# Side-chain swaps in an antibody Fv against a molybdopterin synthase sulfur carrier subunit

The target is the molybdopterin synthase sulfur carrier subunit from Alteromonadaceae.

Target sequence: MIKVLFFAQLRETLGTEQCEVELDSCTINELKQQLIQSQPEWQQALTQANLLVAVNQAMANGQTVVKAGDEVALFPPVTGG

Starting Fv, with heavy (H:) and light (L:) chains each numbered sequentially: VH: QVQLKESGPGLVAPSQSLSITCTVSGFSLTSYPVNWVRQPPGKGLEWLGMIQYDGTTHYNSALKSRLSISKDNSKSQVFLKMNSLHTDDTARYYCARDYFRRLDYWGQGTTLTVSS VL: DIQMTQSPASLSASVGETVTITCRASGNYQELFAWYQQKQGKSPQLLVYYIDELADGVPSRFSGSGSGTQYSLKINSLQPEDFGSYYCQHTYENIWTFGGGTKLEIK

Predicted structure:
Amino acid sequence: MIKVLFFAQLRETLGTEQCEVELDSCTINELKQQLIQSQPEWQQALTQANLLVAVNQAMANGQTVVKAGDEVALFPPVTGG
Amino acid sequence: QVQLKESGPGLVAPSQSLSITCTVSGFSLTSYPVNWVRQPPGKGLEWLGMIQYDGTTHYNSALKSRLSISKDNSKSQVFLKMNSLHTDDTARYYCARDYFRRLDYWGQGTTLTVSS
Amino acid sequence: DIQMTQSPASLSASVGETVTITCRASGNYQELFAWYQQKQGKSPQLLVYYIDELADGVPSRFSGSGSGTQYSLKINSLQPEDFGSYYCQHTYENIWTFGGGTKLEIK
């Protein structure tokens, strides 16, 4: 299981604080697509430009590989920046 | 190795029903969705529908009333059924694996001819 | 449903030329765009996904780009093996849509 945490305005936009995904391994970009496949209404929020991501509390990007047992945090883009 | 192979009746009369089977190997149908795409002779690709890993289906709205997609996970088979065939349903029918929302592997396709 | 307009419908070019194929969606969505190549008598093959990522084994002379409603496939320095048909493909939620196709022929 990969644990996904949503922070700041993403929690309100998505209507939840977290979810779990049953995958062995994928990139962050692939993980976003898996989430959208399960929750199609999340597509706009999860594909917005400059969405911030951390893996196990370290800053990451869309190409970062995650595995079962990892924790992924998603943050909305920095305002003004 | 990921492979998909379509098999179907080849020739069917108008007003009859089509049944095509996609047999997959190298991945589990519980892990990845499968899409169906057709191509009439000399024409472009037309998406028909898909079945997700949990069995949820989505269809091309123009064809939805005539389509049914199902699967048997234990046999690694996906089924396409289309009712009330017309001659313009003549096409090559493909199944393809949906790998994180991209069609990375396609079968060779099977030709359906609808003719009396 | 999202409408897709792919242009041109056909294109003649010589080996060594650079060509661009475009695809427009009817709405402005942050979308998954992909490009598929289909050689005569063969199944389609994925070339580009997630707008600009090359599928495995695809030469770097292929590139995808775009945002909003407009997307492009660029082929630099055409090779003989590049002639065939090209299709853009868009996914919105769980609905898949193909462009009408571009037939790329040798001049």

All structures and binding outcomes here are computed predictions, and none has been checked by experiment.

1. The first variant is L:E31D + L:N94G. In CDR-L1, L:Glu31 hydrogen-bonds to the target's Gln43, while L:Asn94 in CDR-L3 grazes its Gln37 and Pro40. After these swaps, the binder is predicted to hold the target more loosely than the starting design, which remains the current lead. No reliable pose emerges. Aspartate may fall short of Gln43, or glycine may slacken its loop; the effects cannot be separated.

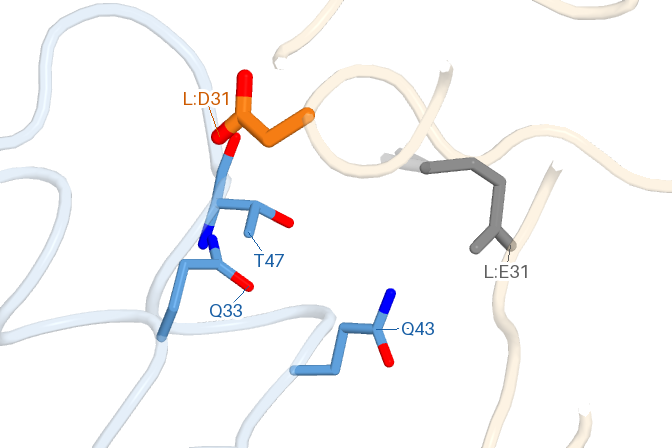
L:E31D overlaid on the starting pose near target Gln33, Gln43 and Thr47, with the old side chain gray, the new one orange and target residues blue. These views use one predicted model apiece and draw its polar contacts as dashes; the discussion ignores those that don't recur across predictions.

2. H:R101Q changes a CDR-H3 arginine that hydrogen-bonds to the target's Gln33 and Gln43 and packs against Gln33 and Gln37. The variant's predicted grip tightens greatly, and it becomes the current lead. H:Gln101 gives up the Gln43 bond but keeps the other contacts, and L:Asn94 now packs against Gln37 and bonds to its backbone. A smaller, neutral amide probably fits better among these helical glutamines.

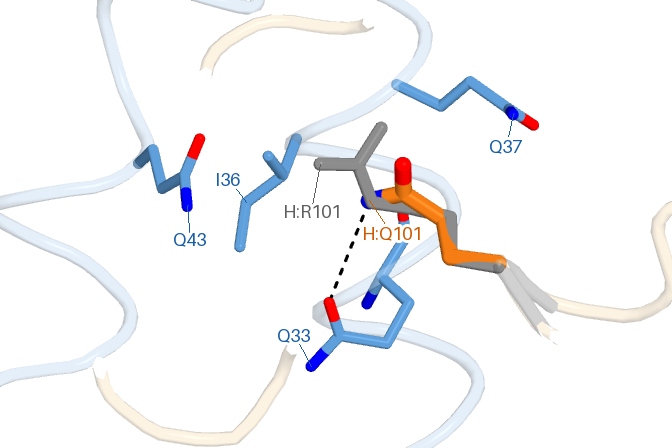
H:R101Q with target Gln33, Ile36, Gln37 and Gln43.

3. In H:F100N + L:Q30E, the CDR-H3 residue H:Phe100 starts out against the target's Leu23, Cys26, Glu30 and Gln34, while L:Gln30 skims Thr47, Gln48 and Ala49. If tested, this variant should come out far behind the current lead. The model cannot place it with confidence. Losing a large nonpolar ring is a plausible cause, though the added charge may contribute.

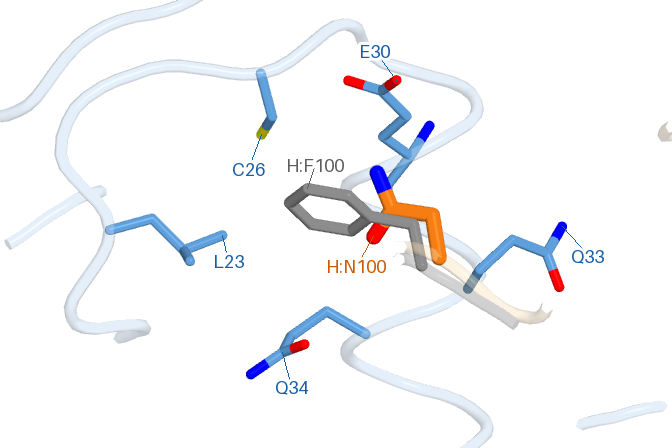
H:F100N overlaid on the lead's pose near target Leu23, Cys26, Glu30 and Gln34.

4. H:Y53R + H:Q101L replaces the CDR-H2 tyrosine bonded to the target's Ser38 and the glutamine bonded to its Gln33. Predicted affinity sinks far below that of the current lead, and the binding geometry is uncertain. Leucine's side chain cannot hydrogen-bond, and arginine substitutes a flexible cation for a rigid ring, so either could be responsible.

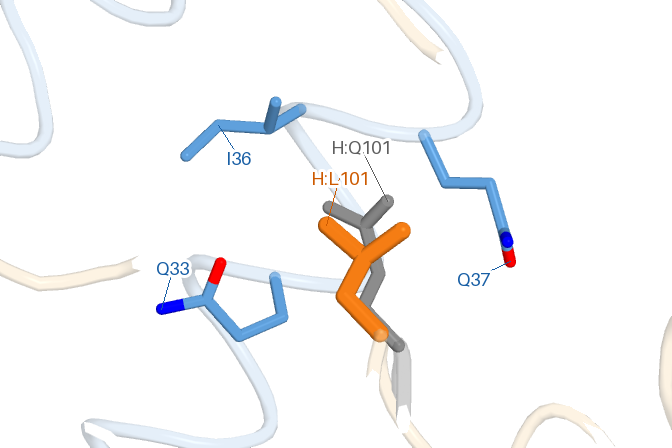
H:Q101L with target Gln33, Ile36 and Gln37.

5. H:P33L alters a CDR-H1 proline that only brushes the target's Gln37. After the swap, the modelled binder holds on much more loosely than the current lead. It adopts a different pose, with H:Leu33 against the target's Gln57. Despite its slight contact, proline may shape the loop or fit a space that leucine cannot.

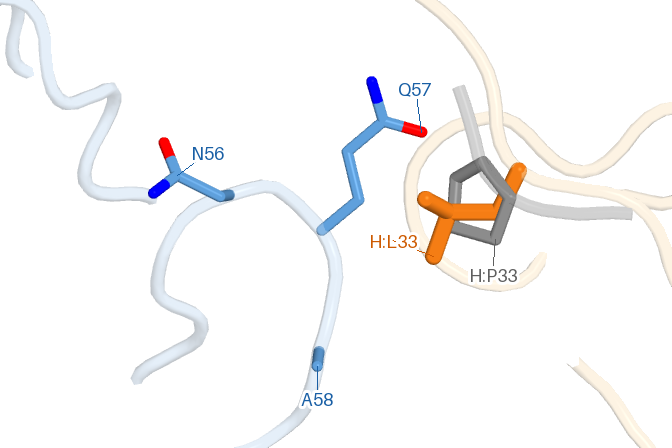
H:P33L near target Asn56, Gln57 and Ala58, with the earlier binder overlaid on the new pose.

6. H:F100L exchanges the ring spanning the target's Leu23, Cys26, Glu30 and Gln34 for a branched aliphatic group. The computed grip loosens, so the current lead stays. H:Leu100 still packs against Glu30 and Gln34 but misses Leu23 and Cys26, and H:Gln101 loses its bond to Gln33. Hydrophobicity alone seems insufficient: this patch apparently needs the ring's reach as well.

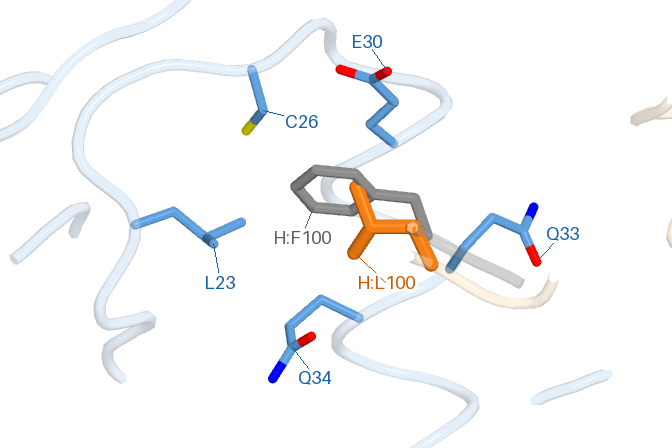
H:F100L with target Leu23, Cys26, Glu30 and Gln34.

7. H:F100R + L:T91N changes the same phenylalanine along with a CDR-L3 threonine whose backbone bonds to the target's Gln43. In a test, this variant would be expected to trail the current lead by a wide margin. No dependable pose is found. Arginine may suit the partly nonpolar patch poorly, but a disturbance of CDR-L3 cannot be excluded.

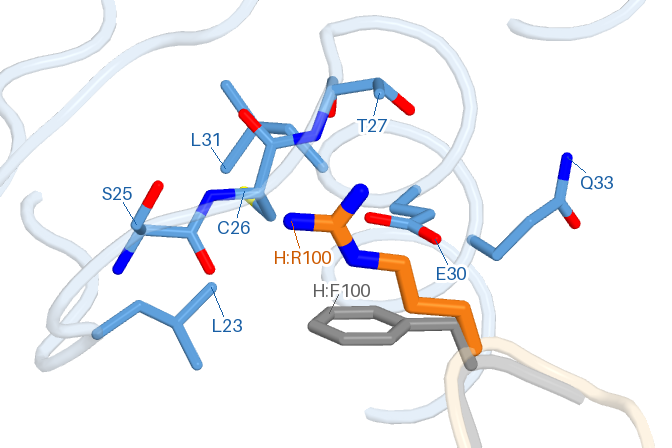
H:F100R overlaid on the lead's pose near target Leu23, Cys26, Glu30 and Gln33.

8. L:L32I rearranges the branching of a CDR-L1 leucine that rests on the target's Gln33. Predicted affinity rises above that of the current lead, and the swap is carried forward. L:Ile32 retains Gln33 and also packs against Ile36 and Gln43. Since the two residues are isomers, the gain probably comes from a better match of shape.

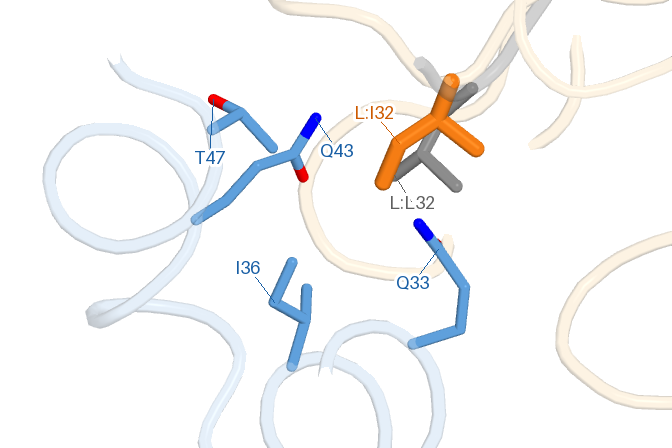
L:L32I with target Gln33, Ile36, Gln43 and Thr47.

9. L:Q30N shortens a CDR-L1 glutamine that, in the current lead, packs against the target's Gln44 and Thr47. After the swap, the binder is predicted to hold on about as tightly as before, and the lead is unchanged. L:Asn30 makes only glancing contact with Thr47, suggesting that the lost packing contributes little.

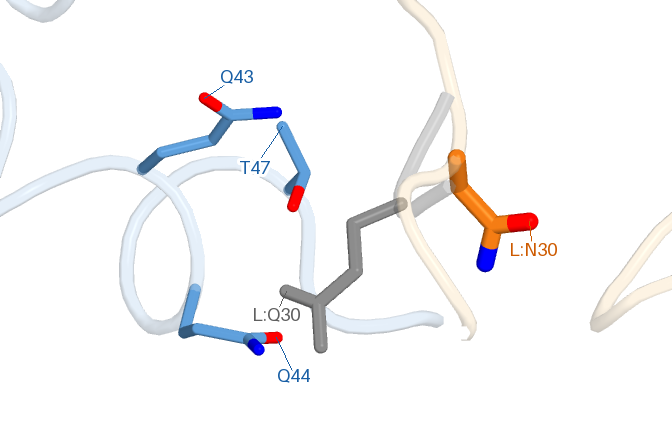
L:Q30N with target Gln43, Gln44 and Thr47.

10. H:D98L + L:I32E replaces the CDR-H3 aspartate bonded to the target's Gln37 and the isoleucine lying against its Gln33, Ile36 and Gln43. The predicted grip loosens sharply, and the model settles on no trustworthy arrangement. One swap removes a hydrogen-bond acceptor and the other brings charge toward nonpolar Ile36; both are plausible liabilities.

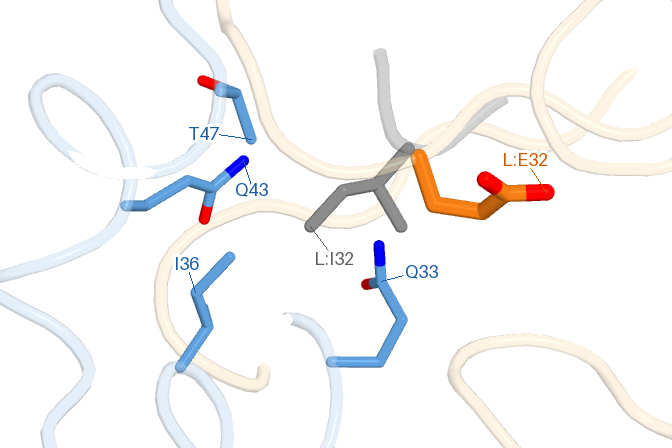
L:I32E overlaid on the lead's pose near target Gln33, Ile36, Gln43 and Thr47.

11. H:D98N converts the carboxylate bonded to the target's Gln37 into an amide of similar size. If tested, it should finish far behind the current lead. H:Asn98 still bonds to Gln37, but H:Gln101 switches its hydrogen bond from Gln33 to Gln37. The carboxylate may therefore organize the surrounding polar network, although this small rearrangement does not fully explain so large a loss.

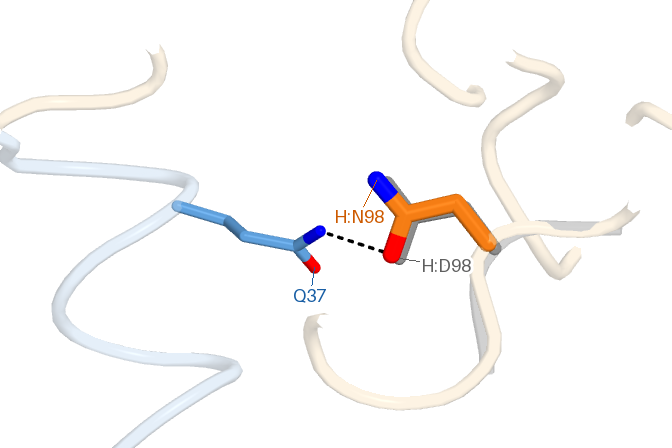
H:D98N with target Gln37.

12. In L:E53S + L:Y92S, serines replace a CDR-L2 glutamate bonded to the target's Asn29 and Gln63 and a CDR-L3 tyrosine packed against its Gln43. Computed affinity falls far below that of the current lead, with no credible pose. Serine is probably too short for either role, but the share of each swap is unknown.

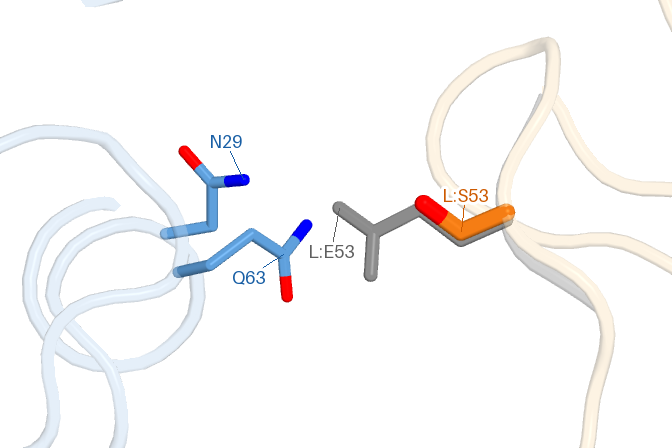
L:E53S overlaid on the lead's pose near target Asn29 and Gln63.

13. H:F100R, now alone, replaces the ring covering the target's Leu23, Cys26, Glu30 and Gln34. The binder is predicted to hold on far more loosely than the current lead and cannot be positioned reliably. The arginine thus does harm without L:T91N. Any attraction to Glu30 apparently fails to repay the lost nonpolar packing.

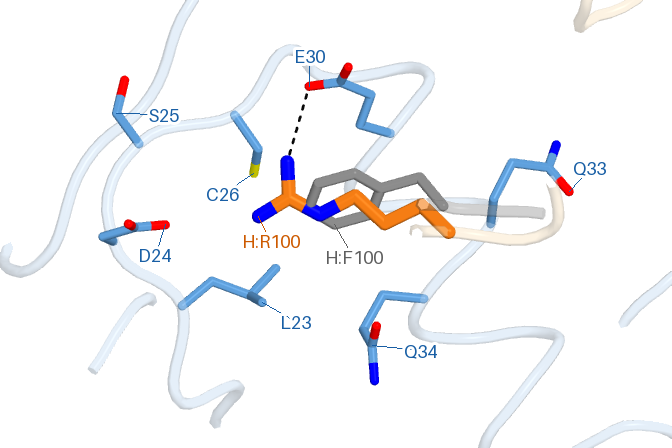
H:F100R overlaid on the lead's pose near target Leu23, Cys26, Glu30 and Gln34.

14. H:Y53E puts a carboxylate in place of the phenol bonded to the target's Ser38. The modelled grip weakens greatly relative to the current lead. H:Glu53 loses that bond and merely grazes Gln34. Tyrosine's rigid ring probably delivers its hydroxyl to Ser38 in a way that flexible, charged side chains do not reproduce.

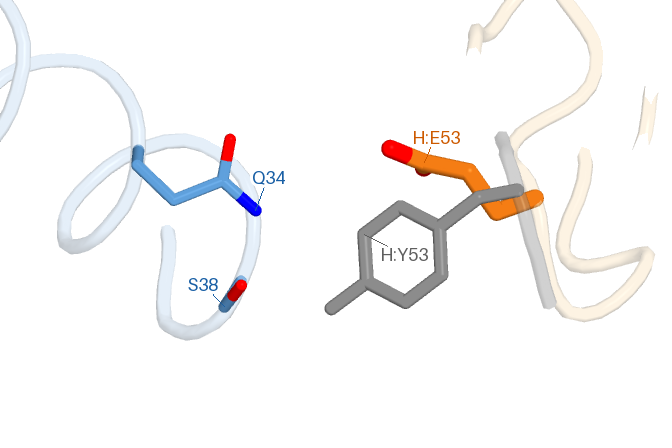
H:Y53E with target Gln34 and Ser38.

15. L:Y29R + L:Q30N changes neighbors in CDR-L1: L:Tyr29 lightly touches the target's Gln43, and L:Gln30 packs against its Gln44 and Thr47. In a test, this variant should come out ahead of the current lead, and both swaps are kept. L:Arg29 only brushes Gln44, but L:Asn30 forms backbone hydrogen bonds with Gln43 and Gln44, and both bonds to and packs against Thr47. Because L:Q30N alone made no clear difference, the arginine may help by reseating the loop; it is not tried alone.

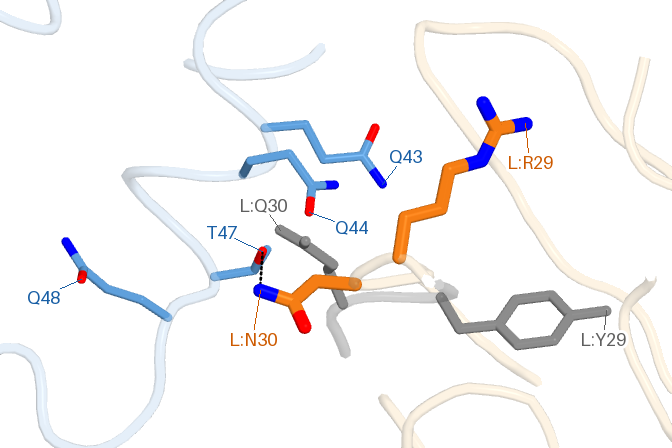
L:Y29R + L:Q30N with target Gln43, Gln44, Thr47 and Gln48.

16. H:P33N + L:Y50H alters the proline at the edge of the target's Gln37 and a CDR-L2 tyrosine lying across its Asn29, Glu30 and Gln33. Predicted affinity drops far below that of the current lead. H:Asn33 gains a bond to Gln37, but L:His50 reaches only Gln33. Also lost are the H:Tyr53 bond to Ser38, the H:Gln101 packing against Gln33 and the L:Asn30 backbone bond with Gln44. Either swap may have unsettled the wider interface.

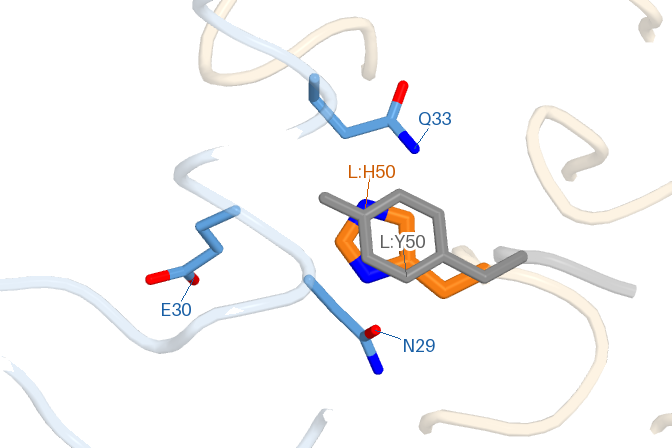
L:Y50H with target Asn29, Glu30 and Gln33.

17. H:F100R returns on the lead with the revised CDR-L1, where H:Phe100 still covers the target's Leu23, Cys26, Glu30 and Gln34. After the swap, the binder is predicted to hold on much more loosely than the current lead, again without a convincing pose. The light-chain gains do not appear to compensate for the missing ring.

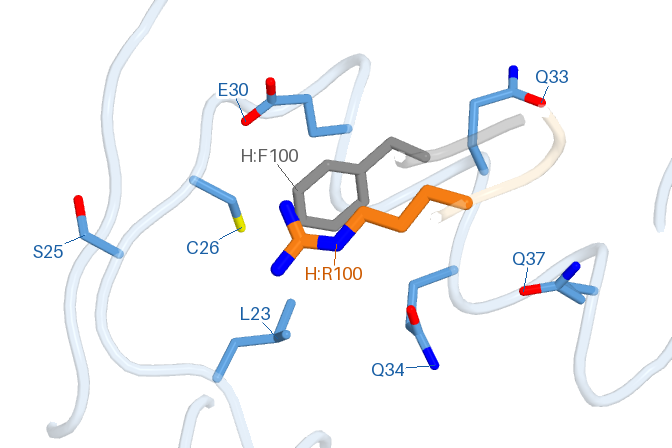
H:F100R overlaid on the lead's pose near target Leu23, Cys26, Glu30 and Gln34.

The best design is variant 15, carrying H:R101Q + L:Y29R + L:Q30N + L:L32I. Its interface is modelled with confidence, and its predicted binding is far better than that of the starting Fv.

Final sequence: VH: QVQLKESGPGLVAPSQSLSITCTVSGFSLTSYPVNWVRQPPGKGLEWLGMIQYDGTTHYNSALKSRLSISKDNSKSQVFLKMNSLHTDDTARYYCARDYFQRLDYWGQGTTLTVSS VL: DIQMTQSPASLSASVGETVTITCRASGNRNEIFAWYQQKQGKSPQLLVYYIDELADGVPSRFSGSGSGTQYSLKINSLQPEDFGSYYCQHTYENIWTFGGGTKLEIK

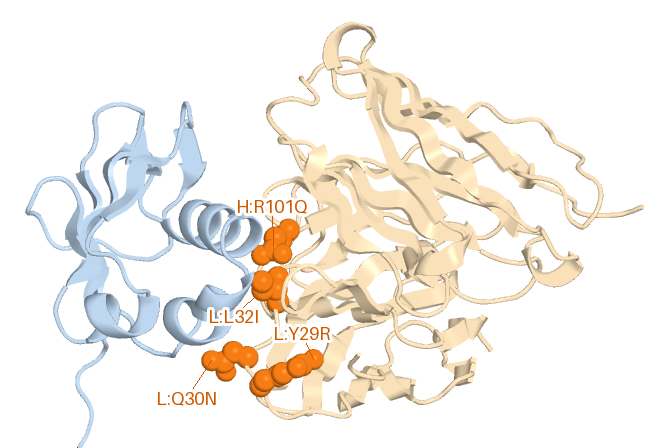
The final complex, with the target pale blue, the binder pale orange and side chains that differ from the start shown as orange spheres.

The predictions favor a binder that meets the target's glutamine-rich helical face with well-fitted polar groups and nonpolar packing. At the center, the target's Gln33 and Gln37 prefer a neutral amide at H:101 and a carboxylate at H:98. Phenylalanine at H:100 covers Leu23 and Cys26, and tyrosine at H:53 reaches Ser38. Isoleucine at L:32 fits against Ile36, while L:Arg29 together with L:Asn30 suits the stretch from Gln43 to Thr47.

The favored design also retains H:Arg102 in a salt bridge with the target's Glu30, H:Gln52 and L:Asn94 at Gln37, L:Tyr50 and L:Glu53 around Asn29, and CDR-L3 backbone bonds to Gln43, although none of these is probed by a single swap. The predictions argue against shrinking or charging H:Phe100, putting a charged residue at H:53, neutralizing H:Asp98, or replacing H:Pro33, however little it touches the target.